# Minibinder substitutions at a helical site on bacterial tRNA-specific adenosine deaminase

This site on bacterial tRNA-specific adenosine deaminase poses a mixed chemical problem. Two helices present alanines and leucines among charged side chains of both signs, so a binder must cover shallow nonpolar surface while accommodating nearby charges.

Target sequence: MDDAGFMRVALAEAAKAAASGEVPVGAVVVCGGKVFARGANRPIAASDPTAHAEIVALRRAARRRGNYRLPDCDLYVTVEPCAMCLGALVQTRIRRLVFGAPDPKAGAVSSTMRFPFERLNHRPEVLAGILAAESSALLRDFFRERRNS

Starting 70-residue minibinder: YEYEMAQAFAEYLTLYYEYRDSLTPDDIAEILRVLDRVIRLYGEYDDDPSAAEYVRAFKYLRRLVRRAAA

A model of the two together, with the target as the first chain:
């Protein structure tokens, strides 16, 4: 499965979040070329402001591994991560961050700030824009649906 | 059966979001027929939280597809 394939799995997680009334962000941790953990955005359902898709997926992966370090894994997320999630990613030593749509309001890779990976003890490889149009369309549909329901 | 639900959901979500500019009215009708069948099939398992989650997801996708067809 290629990067687009793993991002499709993340996009499915995002759509599940949307179906439950959550802003549609989805994430997948991939280790050894296989989906290792999935996460969907759920701060409302969990009453937890940190329950972003990335955090959910990383926690599940770490629990499954029995170790919070995931240096052989890639994180796929449908929307540009915020600063909180990038900080969490650094703690896990994730090898690669792959994301879809930019987030002008909260994205911390290059939208609201340029996250200072070089000043920290880990720098992932970063790839942006994978299925970005699809991720953006899902977000637009979610907010349109809420206006009309 | 969670694997089958996850695969089916990802397939129809991909079809809708990646190919929607090239879907014909006949394609949309077929997507809606399949979504109706899958919702019915997995709705039988609504005491399983994983199945219920996917049934909600399929219903959400069906609503989006119906709206796009209107």
């Amino acid at each position: 499965m290629d990067d687009a394939g793993f991002m499709r799995v993340a996009l499915a997680e995002a759509a599940k979040a949307a179906a439950s009334g959550e802003v549609p962000v989805g994430a997948v941790v991939v280790c050894g070329g296989k989906v290792f953990a999935r996460g969907a955005n759920r701060p409302i359902a969990a009453s937890d402001p940190t329950a972003h898709a990335e955090i959910v997926a990383l926690r599940r992966a770490a629990r499954r591994r029995g170790n919070y370090r995931l240096p052989d894994c890639d994180l796929y997320v449908t929307v540009e991560p915020c600063a909180m999630c990038l900080g969490a990613l650094v703690q896990t030593r994730i090898r690669r961050l792959v994301f879809g749509a930019p987030d002008p309001k909260a994205g911390a890779v290059s939208s609201t700030m340029r996250f200072p990976f070089e000043r920290l003890n880990h720098r992932p490889e970063v790839l942006a824009g994978i299925l970005a149009a699809e991720s953006s369309a899902l977000l637009r549909d979610f907010f349109r649906e809420r206006r009309n329901s | 059966y969670e694997y089958e639900m996850a695969q089916a959901f990802a397939e129809y979500l991909t079809l809708y979001y990646e190919y929607r500019d090239s879907l014909t009215p006949d394609d949309i009708a077929e997507i809606l027929r399949v979504l109706d069948r899958v919702i019915r099939l997995y709705g039988e398992y609504d005491d399983d939280p994983s199945a219920a989650e996917y049934v909600r997801a399929f219903k959400y996708l069906r609503r989006l597809v119906r709206r796009a067809a209107a």

All structures and binding effects described here are computed, not measured. The binder meets the target through helices 1 and 3. Every substitution is in the binder, and each variant is made from and compared with the current lead, initially the starting design.

## Histidine in place of Glu53, serine in place of Leu64

In helix 3, Glu53 forms a salt bridge with target Lys16, and Leu64 rests against target Asp141 and Glu145. The variant is predicted to be severely damaging and cannot be placed reliably. Losing either the charge pair or leucine's bulk could be responsible.

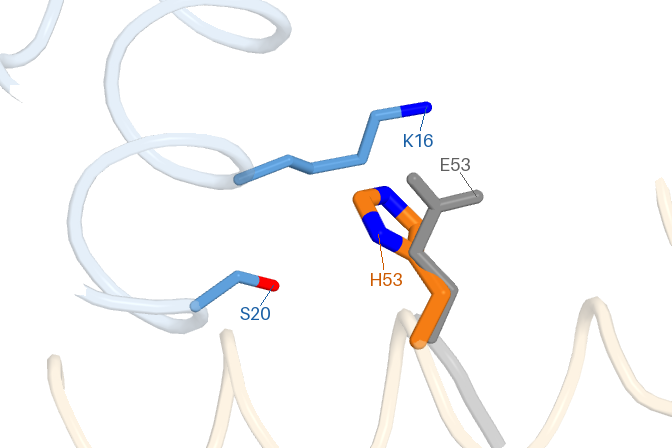
Histidine in place of Glu53, overlaid on the lead's pose near target Lys16 and Ser20, with the old side chain gray, the new one orange and target residues blue. The close-ups each come from a single predicted structure, whose polar contacts are dashed; only those that persist from model to model count as bonds in the text.

## Asparagine in place of Ala6

Ala6, in helix 1, has no persistent target contact. The modelled interaction gets much weaker. Asparagine only grazes target Val9, Glu13 and Arg38, which does not explain the loss.

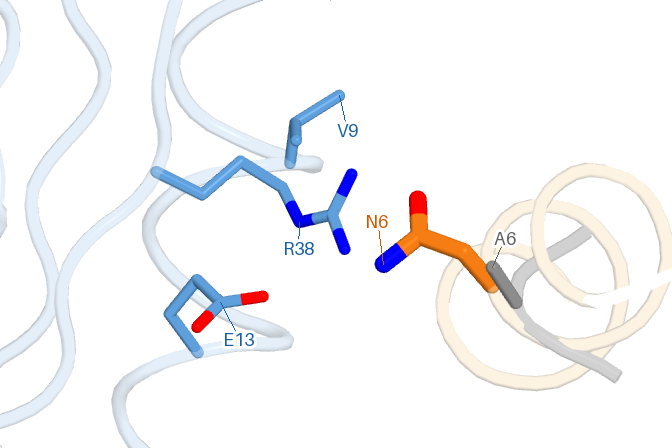
Asparagine in place of Ala6, with target Val9, Glu13 and Arg38.

## Valine in place of Ala10

Ala10, in helix 1, brushes target Ala12. This variant is predicted to bind more tightly and becomes the current lead. Valine lies against target Arg8, probably covering nonpolar surface beyond alanine's reach.

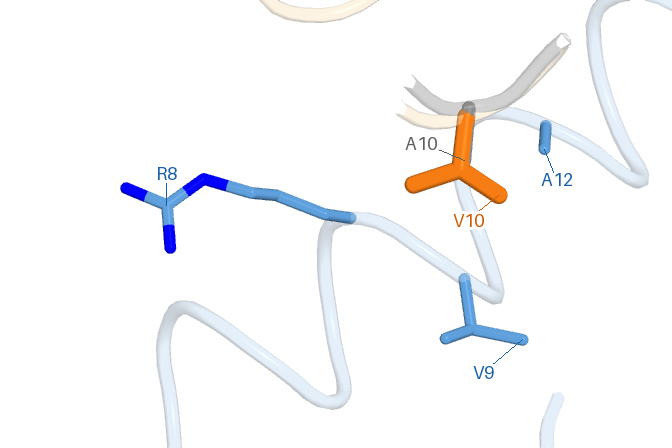
Valine in place of Ala10, with target Arg8, Val9 and Ala12.

## Glutamine in place of Arg56, histidine in place of Tyr60

In helix 3, Arg56 skims target Ala19 and Ser20, while Tyr60 covers target Ala18 and Ala19. The pair is computed to be highly unfavorable, leaving the binding mode uncertain. A smaller, polar ring may suit the alanines poorly, though glutamine could also contribute.

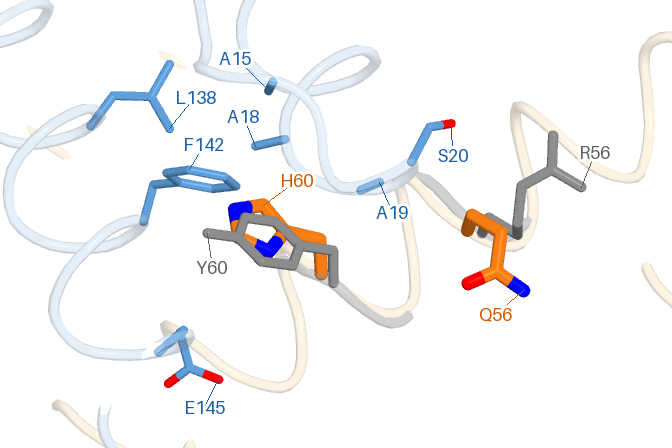
Histidine in place of Tyr60 and glutamine in place of Arg56, overlaid on the lead's pose near target Ala18, Ala19 and Ser20.

## Threonine in place of Phe9, glycine in place of Tyr54

Phe9 in helix 1 covers target Ala12 and Ala15; Tyr54 in helix 3 contacts and hydrogen-bonds to target Lys16. Together the substitutions are predicted to be strongly deleterious, and no dependable complex emerges. Removing both rings plausibly uncovers this target helix, and glycine may also destabilize the binder.

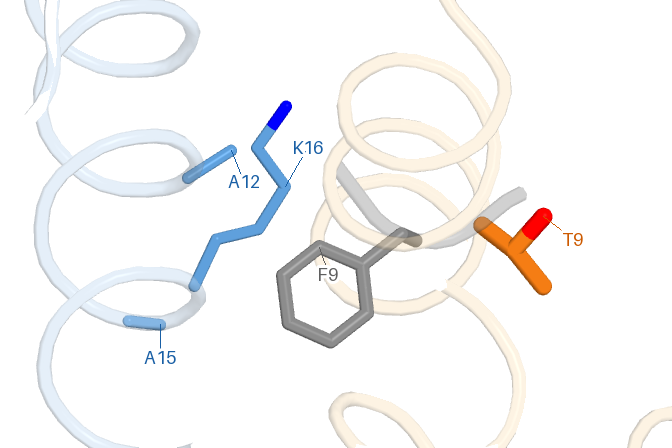
Threonine in place of Phe9, overlaid on the lead's pose near target Ala12, Ala15 and Lys16.

## Histidine in place of Leu64, threonine in place of Arg67

Leu64 meets target Asp141 and Glu145. One turn along, Arg67 pairs with target Glu145, touches target Asn148 and sits near the like-charged target Arg144. The variant is predicted to bind far more weakly, with its position unresolved. Relieving the repulsion may not offset losing the salt bridge and leucine's fit.

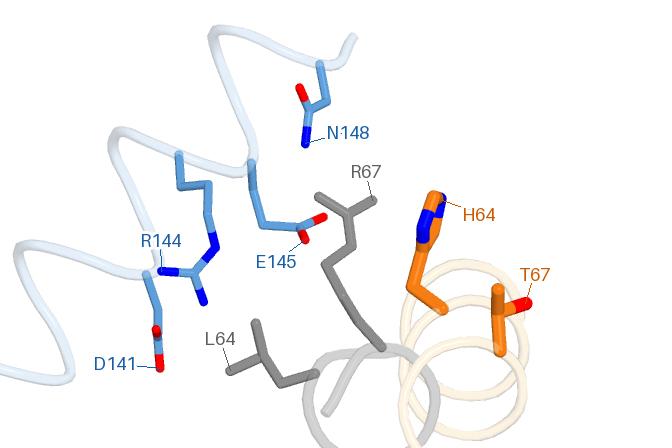
Histidine in place of Leu64 and threonine in place of Arg67, overlaid on the lead's pose near target Asp141, Arg144, Glu145 and Asn148.

## Tyrosine in place of Phe9, phenylalanine in place of Tyr17

Phe9 covers target Ala12 and Ala15. Tyr17, also in helix 1, lies along target Glu134, Ala137, Leu138 and Asp141, hydrogen-bonding to Asp141. The exchange is predicted to be very damaging and yields no trustworthy arrangement. It removes a hydrogen-bonding hydroxyl and adds another near nonpolar surface; either might be costly.

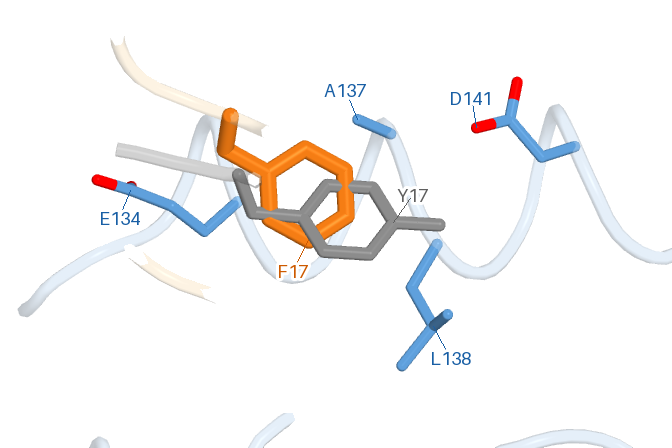
Phenylalanine in place of Tyr17, with target Glu134, Ala137, Leu138 and Asp141.

## Leucine in place of Phe9, arginine in place of Thr14

In helix 1, Phe9 contacts target Ala12 and Ala15, and Thr14 contacts target Arg8. The combination is predicted to be neutral and is not retained. Leucine meets target Ala12 and Lys16, arginine lies against the like-charged target Arg8, and binder Leu13 loses target Leu11. Opposing effects may cancel.

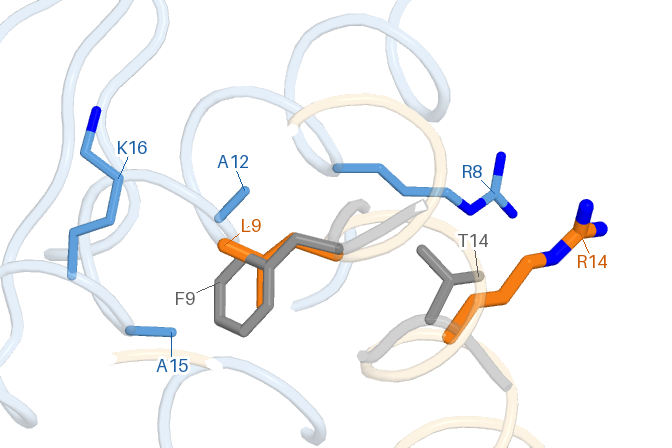
Leucine in place of Phe9 and arginine in place of Thr14, with target Arg8, Ala12, Ala15 and Lys16.

## Phenylalanine in place of Tyr17

Tyr17 spans target Glu134 to Asp141 and hydrogen-bonds to the latter. With this substitution alone, the modelled interaction gets weaker. Phenylalanine keeps only target Glu134 and Leu138. Binder Glu18 loses its salt bridge to target Arg8 and moves away from target Glu134, while binder Tyr60 gains target Ala15. The hydroxyl likely helps position helix 1. The larger loss in the preceding tyrosine–phenylalanine exchange suggests that tyrosine at position 9 adds its own penalty.

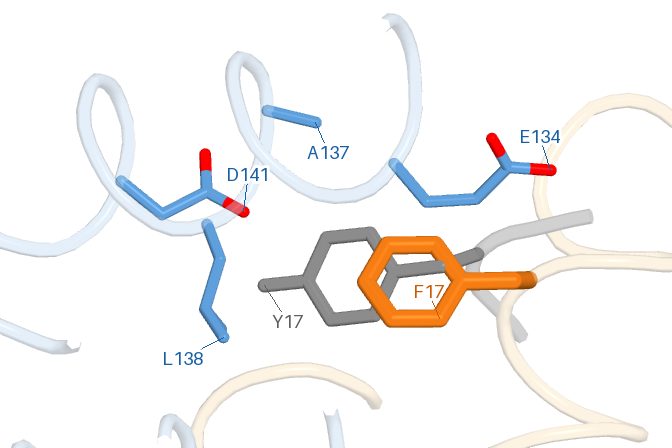
Phenylalanine in place of Tyr17, with target Glu134, Ala137, Leu138 and Asp141.

## Tyrosine in place of Arg63

Arg63, in helix 3, forms a salt bridge with target Glu145. Tyrosine is computed to be markedly unfavorable, and the binder has no well-defined placement. Positive charge probably matters here, although a bulky ring may also fit badly.

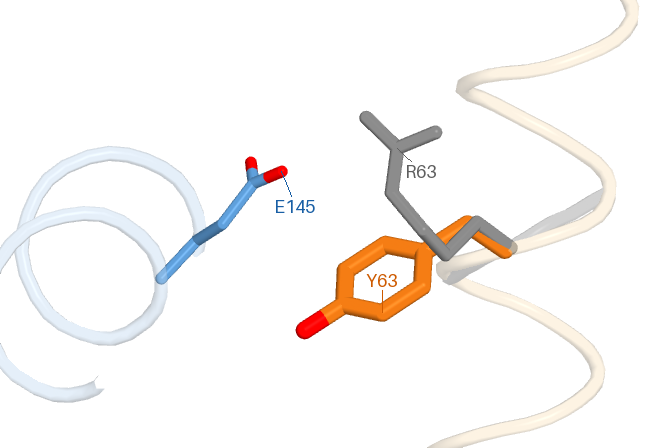
Tyrosine in place of Arg63, with target Glu145.

## Arginine in place of Tyr17

Tyr17 sets its ring against target Ala137 and Leu138, between target Glu134 and Asp141. Arginine is predicted to be sharply deleterious, with no reliable docking. Despite the neighboring acids, a flexible cation apparently cannot replace the ring and hydroxyl.

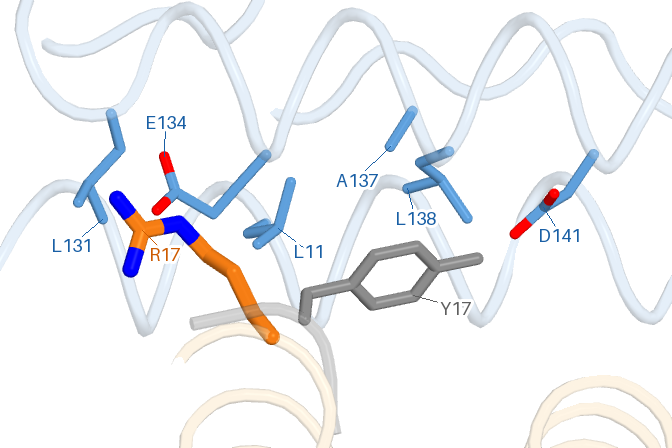
Arginine in place of Tyr17, overlaid on the lead's pose near target Glu134, Ala137, Leu138 and Asp141.

## Alanine in place of Leu13, methionine in place of Leu64

Leu13 in helix 1 covers target Leu11, Ala12 and Ala15; Leu64 adjoins target Asp141 and Glu145. Much weaker binding is predicted, and the geometry is uncertain. Alanine could leave a nonpolar gap, but methionine's share of the loss is unknown.

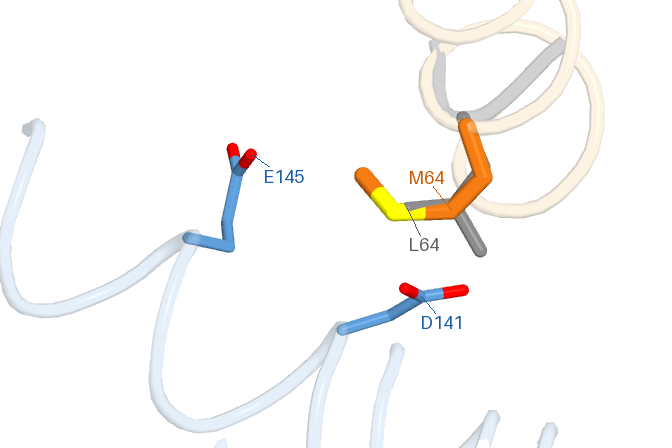
Methionine in place of Leu64, with target Asp141 and Glu145.

## Lysine in place of Glu53, glutamine in place of Arg67

Glu53 and Arg67, toward opposite ends of helix 3, pair with target Lys16 and Glu145, respectively. The variant is predicted to be heavily damaging and lacks a credible binding mode. Both salt bridges are forfeited, and the new lysine would presumably repel target Lys16.

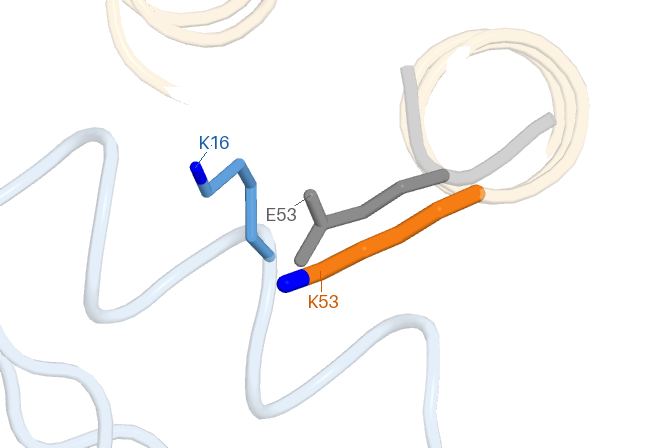
Lysine in place of Glu53, overlaid on the lead's pose near target Lys16.

## Leucine in place of Phe9, phenylalanine in place of Tyr60

Phe9 covers target Ala12 and Ala15, and Tyr60 covers target Ala18 and Ala19. This pair is predicted to be advantageous and is carried forward. Leucine contacts target Ala12 and Lys16, while phenylalanine keeps both alanines and adds target Leu138. Binder Val10 gains target Val9, and binder Leu13 loses target Leu11. A hydroxyl-free ring may better suit the nonpolar surface between the target helices, but neither substitution is tested alone.

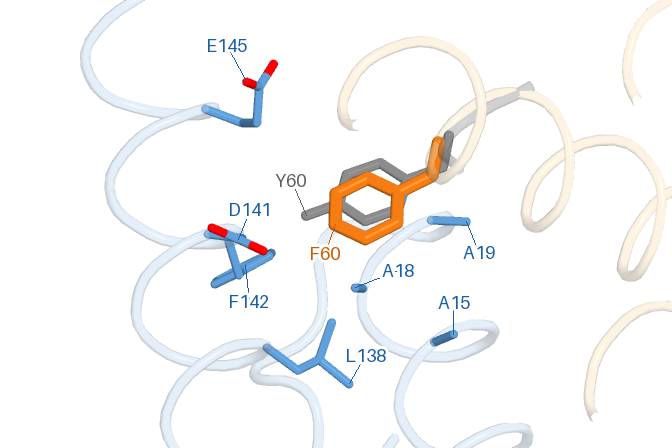
Phenylalanine in place of Tyr60, with target Ala15, Ala18, Ala19, Leu138 and Phe142.

## Asparagine in place of Ala6, leucine in place of Ile31

Neither Ala6 in helix 1 nor Ile31 in helix 2 contacts the target consistently. The modelled interaction gets stronger, making this the current lead. Asparagine again grazes target Val9, Glu13 and Arg38, leucine makes no lasting contact, and binder Tyr54 gains a hydrogen bond to target Arg38. Asparagine alone was computed to be very unfavorable in the starting design, so Leu31 or the intervening substitutions may alter its effect; the contacts leave this open.

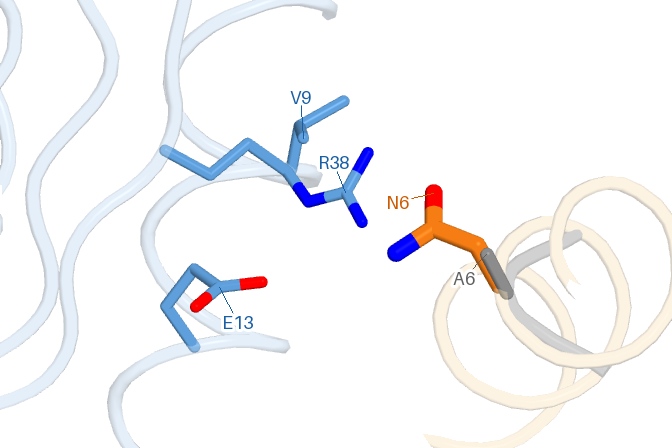
Asparagine in place of Ala6, with target Val9, Glu13 and Arg38.

## Glutamate in place of Leu9, lysine in place of Arg20

In helix 1, Leu9 touches target Ala12 and Lys16, and Arg20 pairs with target Asp141. The variant is predicted to bind much more weakly, without a settled orientation. Burying a carboxylate against alanine may be costly, and lysine may not reproduce arginine's geometry.

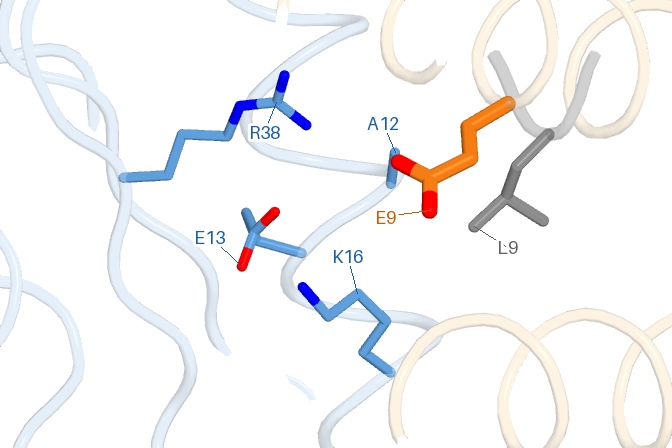
Glutamate in place of Leu9, with target Ala12, Glu13, Lys16 and Arg38.

## Alanine in place of Thr14

Thr14 rests against target Arg8. Alanine is predicted to be tolerated, and the lead is unchanged. It only skims that arginine, and binder Glu18 loses target Leu131, suggesting that both contacts are dispensable.

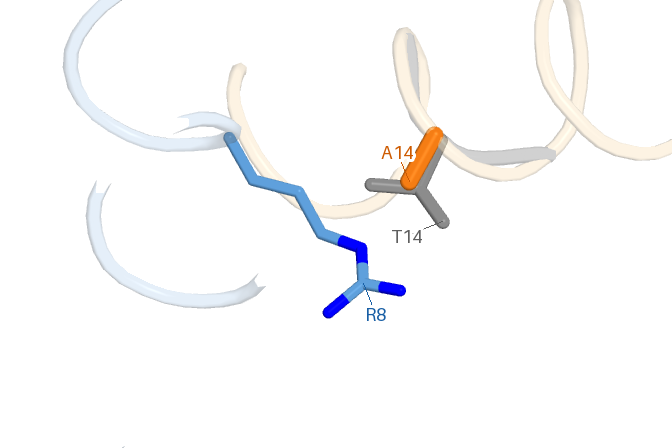
Alanine in place of Thr14, with target Arg8.

## Aspartate in place of Pro49

Pro49, at the start of helix 3, has no sustained target contact. The substitution is predicted to be neutral and is not adopted. Aspartate likewise stays clear of the target, which probably explains the result.

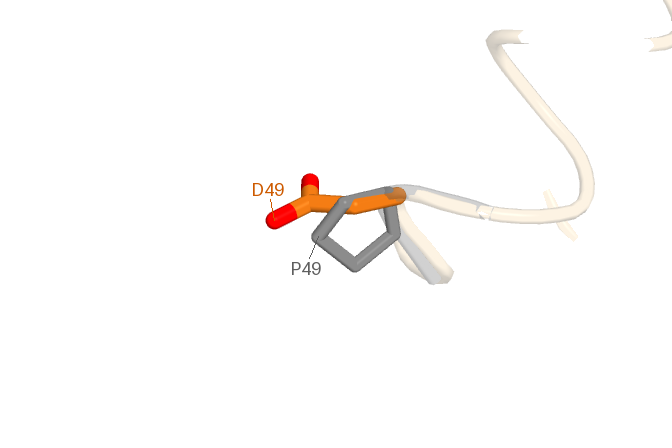
Aspartate in place of Pro49, with no target residue close enough to draw.

## Histidine in place of Tyr19, aspartate in place of Pro49

Tyr19 in helix 1 and Pro49 in helix 3 both lack regular target contacts. The modelled interaction is essentially unchanged, so the lead stands. Neither replacement engages the target, consistent with positions outside the interface.

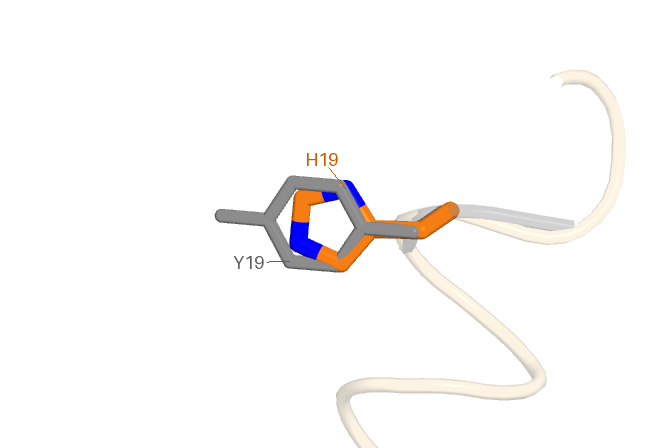
Histidine in place of Tyr19, with no target residue close enough to draw.

## The resulting design and its interface

The best design carries Asn6, Leu9, Val10, Leu31 and Phe60. It is predicted to bind far more tightly than the starting design, with a confidently modelled interface.

Final sequence: YEYEMNQALVEYLTLYYEYRDSLTPDDIAELLRVLDRVIRLYGEYDDDPSAAEYVRAFKFLRRLVRRAAA

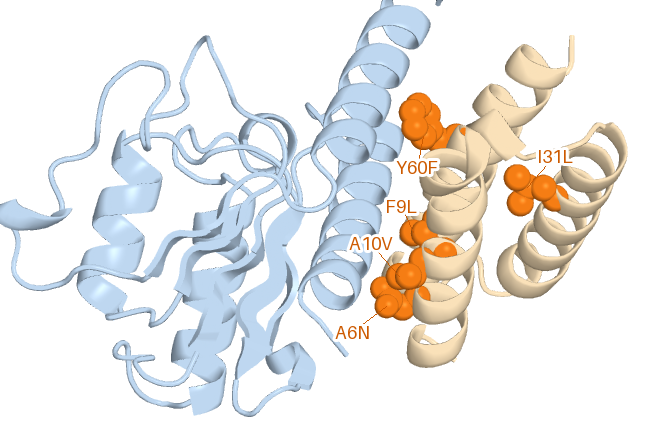
The whole final complex, with the target pale blue, the binder pale orange and side chains that differ from the start as orange spheres.

The predictions favor a nonpolar center: binder Val10 against target Arg8 and Val9, Leu9 and Leu13 over target Ala12, and Phe60 across target Ala18, Ala19 and Leu138. At binder position 17 they favor tyrosine, which combines ring contact with a hydrogen bond to target Asp141.

Around that center they favor complementary charges, with binder Glu2, Glu18 and Glu53 facing target Arg38, Arg8 and Lys16, Arg20 facing target Asp141, and Arg63 and Arg67 facing target Glu145. Of these, only Arg63 is tested alone. Binder Tyr54 hydrogen-bonds to target Lys16 and Arg38, and Leu64 lies against target Asp141 and Glu145. Binder positions 14, 19 and 49 appear permissive, while position 6 seems to depend on context.

The predictions argue against the tested replacements of binder Tyr17 and Arg63. On the less certain evidence of paired substitutions, they also disfavor polar residues at binder positions 9, 60 and 64, shrinking Leu13 or Tyr54, and giving up the salt bridges to target Lys16 and Glu145.